The target is the quercetin 2,3-dioxygenase C-terminal cupin domain-containing protein from Chromobacteriaceae.

Target sequence: MNTDNVVALITPGPQRHLARFHIALGDPSLIYGQQDIASITFRREGNELALYHMALGISETRRIVLPGDEIQLQVDSKMLLIIVRAVSATHVLIDA

Starting minibinder sequence: DLDRDGRFSEREKNRQFREISQELRGNARLFYRTERELGGRDDFADFLFRVLEKFVDVFRTKARFMEGGRLRDLERLRRQAIDIRDLIRDFIRN

The predicted pose of the binder on its target:
Amino acid sequence: MNTDNVVALITPGPQRHLARFHIALGDPSLIYGQQDIASITFRREGNELALYHMALGISETRRIVLPGDEIQLQVDSKMLLIIVRAVSATHVLIDA
Amino acid sequence: DLDRDGRFSEREKNRQFREISQELRGNARLFYRTERELGGRDDFADFLFRVLEKFVDVFRTKARFMEGGRLRDLERLRRQAIDIRDLIRDFIRN
């Protein structure tokens, strides 16, 4: 039985080489900062896909996202680009 | 003050979250300083993955606490914060 580690470590940086991540819906993925560590979590809510973003000391924010969306999140002084490629019943595929 | 189900009011939940958040951010800053100063050690990669695994558990517990306001989840966050700090301090002392 394969048990994938669905937690991703995402490092904000120049947009030269985006990495591809398969992320389980409901599981946080970590984002490396300079002073803080942040997380994102994708959840299916009804017919919508929600992206939750929080850091250790910051209240969670929520936005609705669609395949094809390009999302910019700030982590400390860095900007992270997230591209939503696809979503299934259990996972989301992103480039970041 | 807790209700019958061991849940904080929304105001008290937010206050407790602010307090634990300060501690967790302190742990993150300690981790980043440790990476800067000791990131060249042969055992740093194993240490890094252990710390990151614990922060994943923190975010899972944090989300649960913010949804439900349960004392059990706050107590777990506090234990997790201690465990992370101890892990980093043990690495520094090695």

Every structure and binding change described here is a computational prediction, not an experimental observation.

Problem: The starting design is the first template. What happens with the swap Tyr32→Lys in the binder's first helix?

Solution: Predicted binding is reduced. The binder's tyrosine lies along target residues Tyr32 to Ile37, hydrogen bonding to the backbone of Gly33 and Asp36. Lysine covers less of this stretch and loses the Asp36 bond, while binder Arg25 loses its salt bridge to Asp36. The template stays.

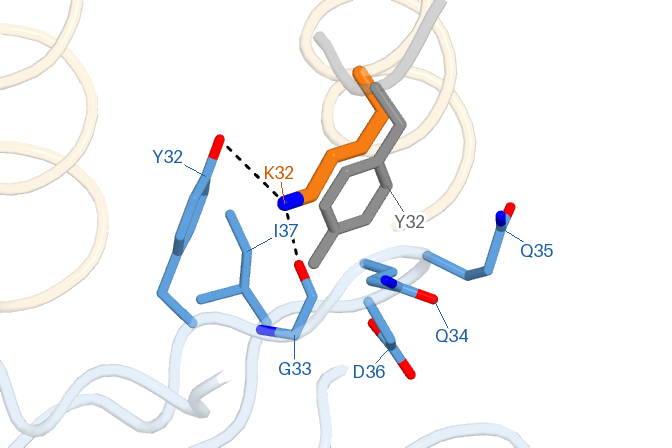
Tyr32→Lys beside target residues Tyr32 to Ile37, with the old side chain gray, the new one orange and the target's residues blue. Here and below, any dashes link polar atoms that lie close in one sampled model; some don't hold up in repeat predictions, and the text doesn't count them.

Problem: How does Leu48→Lys, in the binder's second helix, fare?

Solution: It is predicted to boost binding greatly. Leucine only grazes target Tyr32, whereas lysine rests against it, and binder Leu52 now meets that ring too. Lysine's longer reach may explain the gain, which comes despite the loss of binder Arg25's salt bridge. This candidate becomes the template.

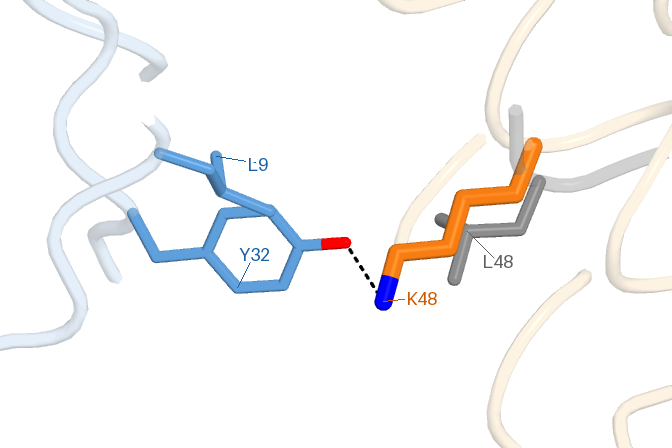
Leu48→Lys with target Leu9 and Tyr32.

Problem: What does the binder swap Tyr32→Lys do on this new template?

Solution: Predicted binding is essentially unchanged. Lysine again keeps the bond to target Gly33 and gives up Asp36 and Ile37. This time there is no salt bridge from binder Arg25 to lose, which may be why the cost differs. The swap is not adopted.

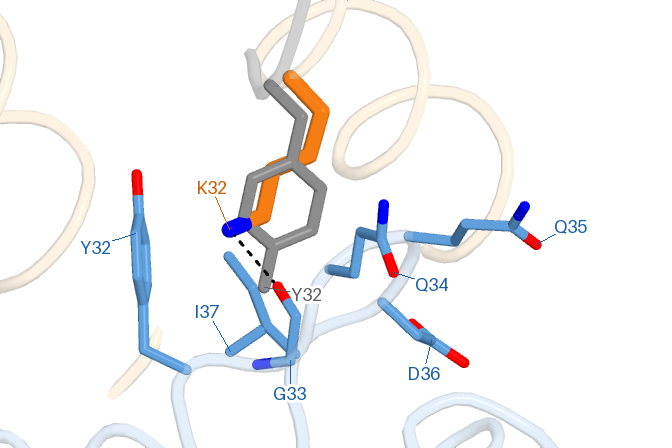
Tyr32→Lys along target residues Tyr32 to Ile37.

Problem: What follows from pairing Leu24→Trp with Glu35→Val in the binder's first helix?

Solution: The pair is strongly disfavored by the calculation. Tryptophan meets target Leu56 just as leucine does, and valine loses glutamate's faint touch on target Tyr32. Binder Arg25 also leaves Leu56. The bulky ring may displace its neighbors, but neither swap is tested alone, and both are dropped.

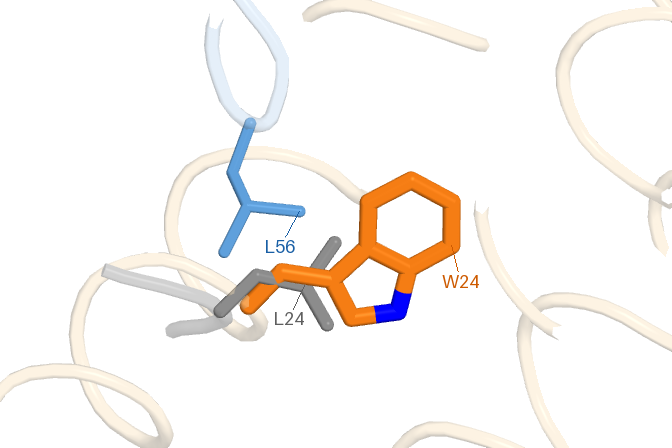
Leu24→Trp beside target Leu56.

Problem: How does the binder respond to Met66→Phe in its second helix?

Solution: The calculation shows no real change. Methionine lies against target Glu60, while phenylalanine finds no lasting partner. A nonpolar contact with this acidic residue apparently contributes little, and the template keeps methionine.

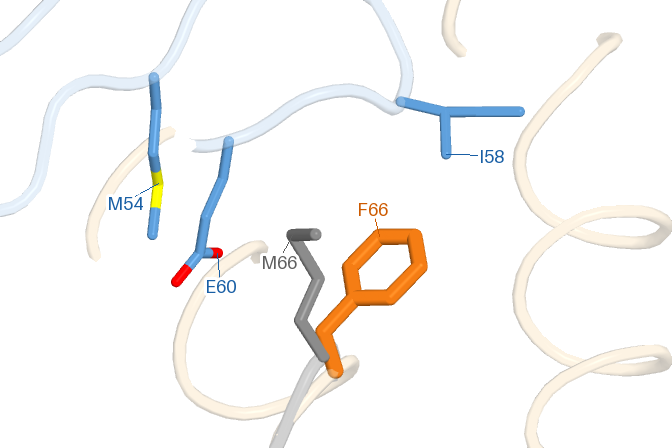
Met66→Phe near target Met54, Ile58 and Glu60.

Problem: What if the binder's second helix takes Lys62→Leu and Met66→Arg together?

Solution: Predicted binding is improved. Leucine keeps lysine's contact with target Met54 but cannot hydrogen bond to the backbone from Ala55 to Gly57. Arginine turns methionine's simple contact with target Glu60 into a salt bridge, and binder Phe17 shifts onto Met54 and Glu60. Both new side chains suit their partners chemically, so the credit cannot be divided. Both enter the template.

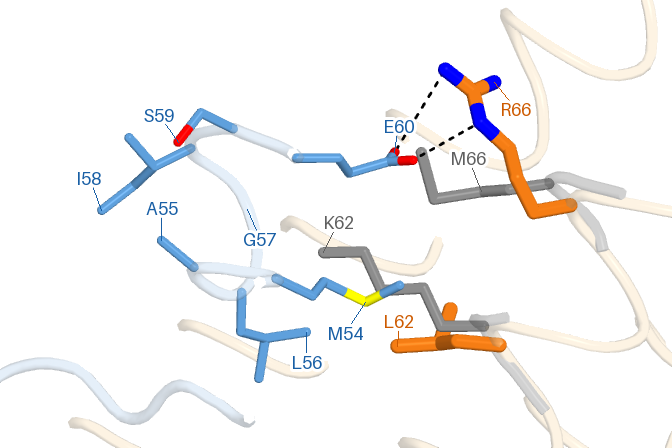
Lys62→Leu and Met66→Arg beside target residues Met54 to Glu60.

Problem: Does Glu53→Arg, a charge reversal in the binder's second helix, matter?

Solution: Predicted binding stays about level. Glutamate has no stable partner on the target, and arginine only brushes target Asn5 and Val6. The position seems peripheral, and the template remains as it is.

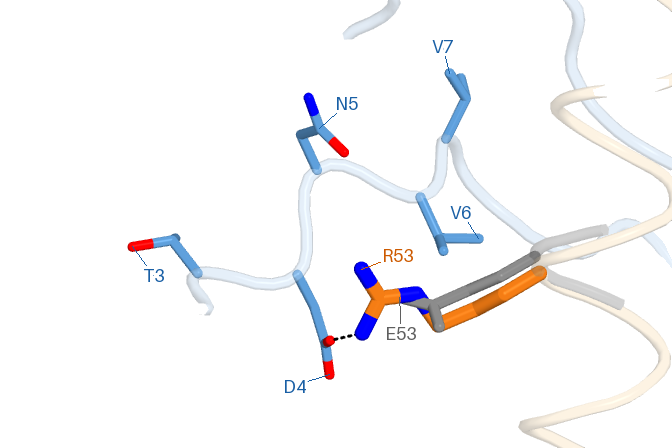
Glu53→Arg near target residues Thr3 to Val7.

Problem: What is the effect of Leu62→Phe in the binder?

Solution: The swap is computed to be unfavorable. Phenylalanine retains target Met54 and adds Leu56, but binder Phe17 leaves target Glu60 and binder Arg36 loses its bond to the backbone of target Gln34. The larger ring may nudge the helices out of position. Leucine stays.

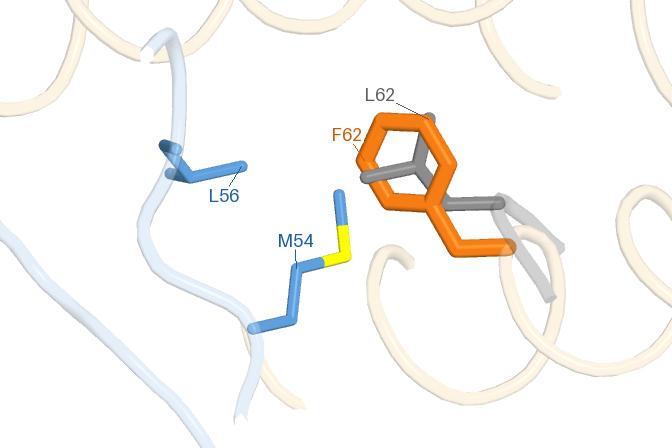
Leu62→Phe with target Met54 and Leu56.

Problem: How does Phe59→Leu, in the binder's second helix, turn out?

Solution: It is predicted to diminish binding sharply. Phenylalanine spans target Pro28, Leu30, Ile37, Ala38, Ser39, Met54 and Leu56, a largely nonpolar patch centered on the strands. Leucine reaches only Ala38, Ser39 and Leu56. It is probably too small to fill the site, and is not kept.

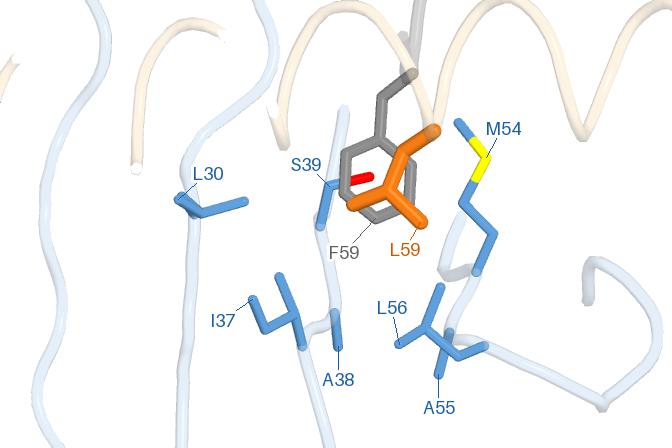
Phe59→Leu among target Leu30, Ile37 to Ser39 and Met54 to Leu56.

Problem: And if Phe59→Leu comes with Arg36→His in the binder's first helix?

Solution: Predicted binding is greatly reduced. In the template, binder Arg36 bonds to the backbone of target Gln34 and Phe59 covers the nonpolar patch. This candidate cannot be placed on the target with confidence, so its contacts are unknown. Leu59 is already costly alone, leaving histidine's share uncertain. Neither is retained.

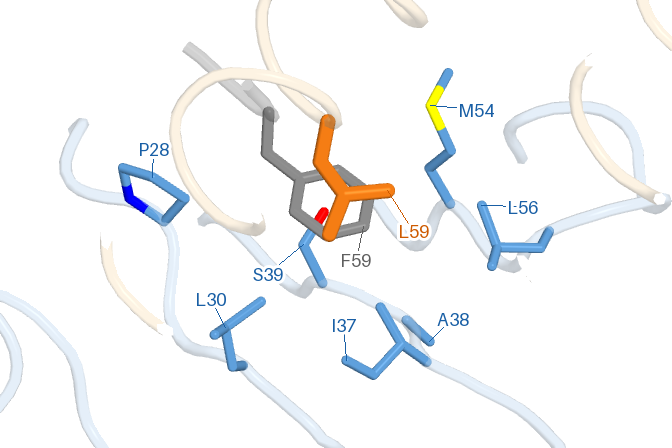
Phe59→Leu with target Pro28, Leu30, Ile37 to Ser39, Met54 and Leu56.

Problem: What comes of the binder swaps Tyr32→Asp and Arg60→Leu?

Solution: Together they are computed to be highly unfavorable. Aspartate touches only target Gln34 and Gln35, losing tyrosine's backbone bonds, while leucine preserves arginine's contact with target Pro28. A short, negative side chain near target Asp36 is a plausible culprit, though Leu60 may contribute. The template stands.

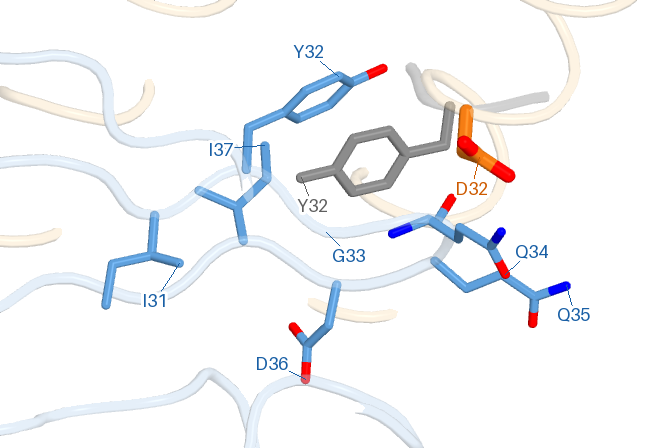
Tyr32→Asp beside target residues Ile31 to Ile37.

Problem: What does Arg25→Met do in the binder's first helix?

Solution: Predicted binding falls steeply. In this template, arginine forms a salt bridge with target Asp36 and lies against Leu56, Gly57 and Ile58. Methionine keeps most of the packing but has no charge, and binder Arg29 loses its own bridge to Asp36. A new bridge from binder Arg60 to target Asp27 evidently does not compensate. Arg25 stays.

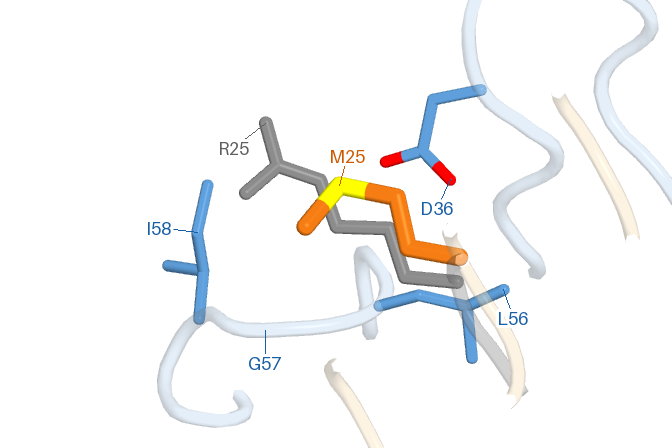
Arg25→Met with target Asp36, Leu56, Gly57 and Ile58.

Problem: How do Leu24→Ile and Leu52→Phe, one in each binder helix, perform?

Solution: The calculation heavily disfavors them. Residue 24 still meets target Leu56, and residue 52 still meets target Leu9, Leu30 and Tyr32, so their own contacts do not explain the result. Elsewhere, binder Phe17 leaves target Met54 and Glu60, suggesting a shifted fit. Both leucines remain.

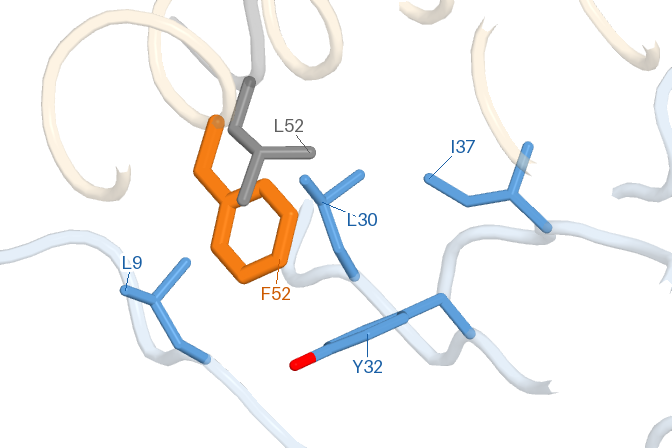
Leu52→Phe among target Leu9, Leu30, Tyr32 and Ile37.

Problem: What happens with Ala28→Arg in the binder's first helix?

Solution: Predicted binding is much reduced. Alanine sits against target Ile37; arginine adds contact with Leu56 and a salt bridge to Asp36. However, binder Phe17 loses target Met54 and Glu60, and binder Gln22 loses its bond to the backbone of target Gly57. The long side chain may wedge the helix away, so alanine is kept.

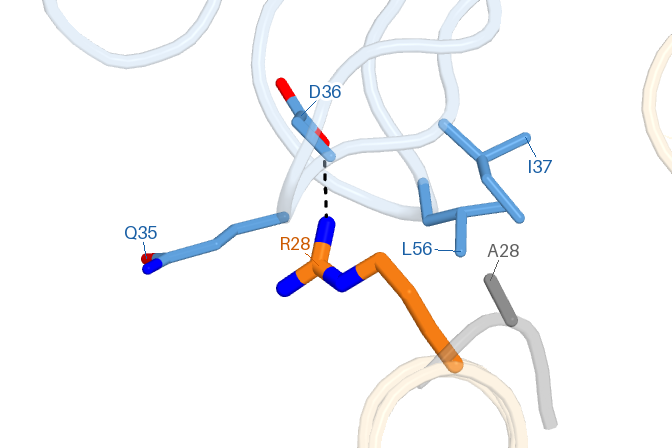
Ala28→Arg near target Gln35, Asp36, Ile37 and Leu56.

Problem: How does Lys48→Trp in the binder compare with the template?

Solution: Predicted binding is about the same. Tryptophan keeps lysine's contact with target Tyr32, adds a hydrogen bond to it and reaches Leu9, while binder Glu35 loses its packing on Tyr32. Reaching that ring therefore seems to matter more than positive charge. Lysine stays.

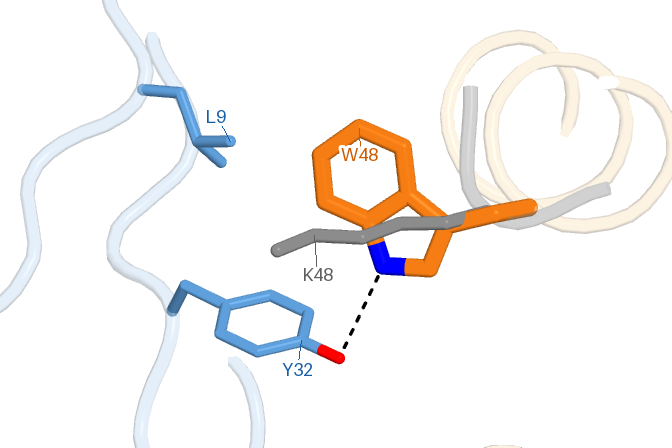
Lys48→Trp with target Leu9 and Tyr32.

Problem: What is the result of Arg29→Tyr in the binder's first helix?

Solution: This swap is predicted to diminish binding substantially. Arginine lies against target Gln35 and forms a salt bridge with Asp36, whereas tyrosine holds no consistent contact. Binder Arg25 also loses its packing on Asp36. This loop appears to need flexible, positive partners, and arginine is retained.

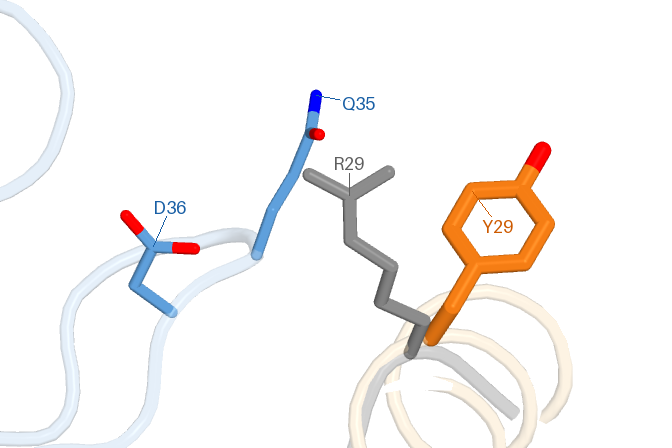
Arg29→Tyr beside target Gln35 and Asp36.

Problem: What about Ser21→Val in the binder's first helix with Glu53→Asp in its second?

Solution: The combination is computed to be very unfavorable. Serine skims target Leu56 and Gly57, and valine sits against Leu56, but neighboring binder Gln22 loses its bond to Gly57. Neither acid at position 53 engages the target. Valine may crowd the loop, though both new residues also suit helices less well. Both are discarded.

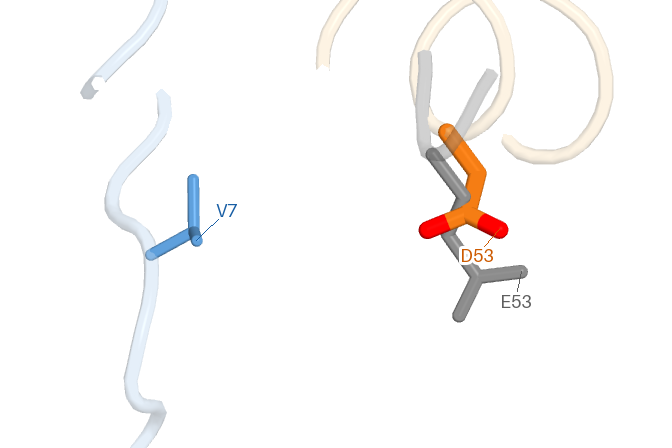
Glu53→Asp near target Val7.

Problem: How does a binder with Ala28→Ser and Leu62→Trp fare?

Solution: Its predicted binding is far weaker. Serine keeps alanine's contact with target Ile37 and adds backbone bonds to Gln35 and Ile37; tryptophan, like leucine, meets target Met54. Yet binder Phe17 loses Met54 and Glu60, and binder Tyr32 loses its bond to target Asp36. Bulk at 62 would fit the earlier phenylalanine result, but serine cannot be cleared. The template holds.

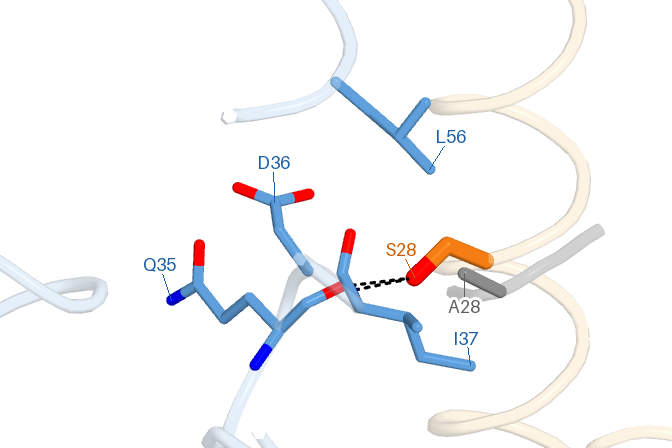
Ala28→Ser with target Gln35, Asp36, Ile37 and Leu56.

Problem: What do Phe17→Arg and Tyr32→Gln do in the binder's first helix?

Solution: They are strongly disfavored by the calculation. Arginine trades phenylalanine's packing on target Met54 and Glu60 for backbone bonds from Ala55 to Gly57. Glutamine keeps tyrosine's backbone bonds and adds one to target Gln35, but covers less of the loop. The added hydrogen bonds seem a poor substitute for ring packing, though the swaps cannot be judged separately. Neither is adopted.

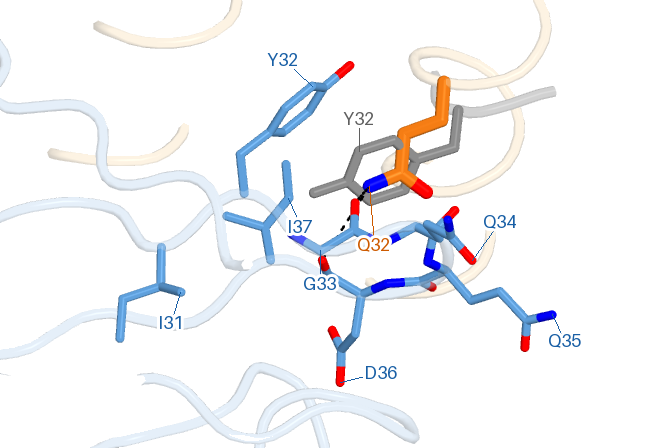
Tyr32→Gln along target residues Ile31 to Ile37.

The best design overall carries Leu48→Lys, Lys62→Leu and Met66→Arg. Its predicted binding is far better than that of the start, and its interface is modelled with confidence.

Final sequence: DLDRDGRFSEREKNRQFREISQELRGNARLFYRTERELGGRDDFADFKFRVLEKFVDVFRTLARFREGGRLRDLERLRRQAIDIRDLIRDFIRN

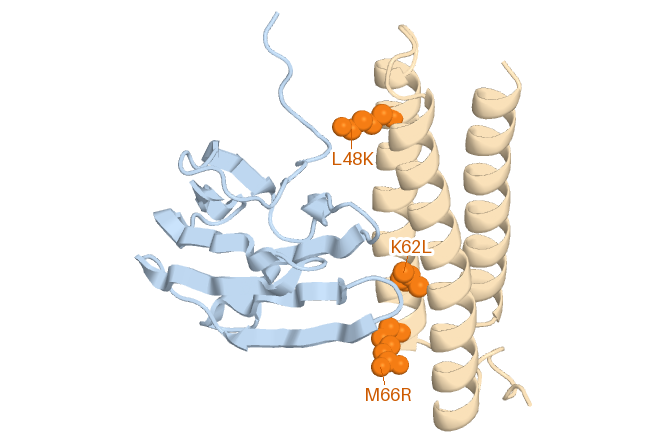
The final complex, with the target pale blue, the binder pale orange and the side chains that differ from the start as orange spheres.

The predictions favor a binder that covers the target's nonpolar patch around Leu30, Ile37, Met54 and Leu56 with Phe59, supported by Leu24, Leu52 and Phe55. They favor arginines at binder positions 25 and 29 facing target Asp36, and a long side chain at 48, lysine or tryptophan, reaching target Tyr32. Near target Met54 and Glu60, they favor Leu62 and Arg66 as a pair, with Phe17 alongside. Tyrosine at binder position 32 follows the target's Gly33 to Asp36 loop well, although lysine is tolerated on one template. Binder position 28 is best left as alanine.

The calculations argue against shrinking Phe59, removing the charge at 25 or 29, or putting bulk at 28 or 62. Extra contacts at a swapped residue are no guarantee of better predicted binding, especially when established contacts are lost elsewhere.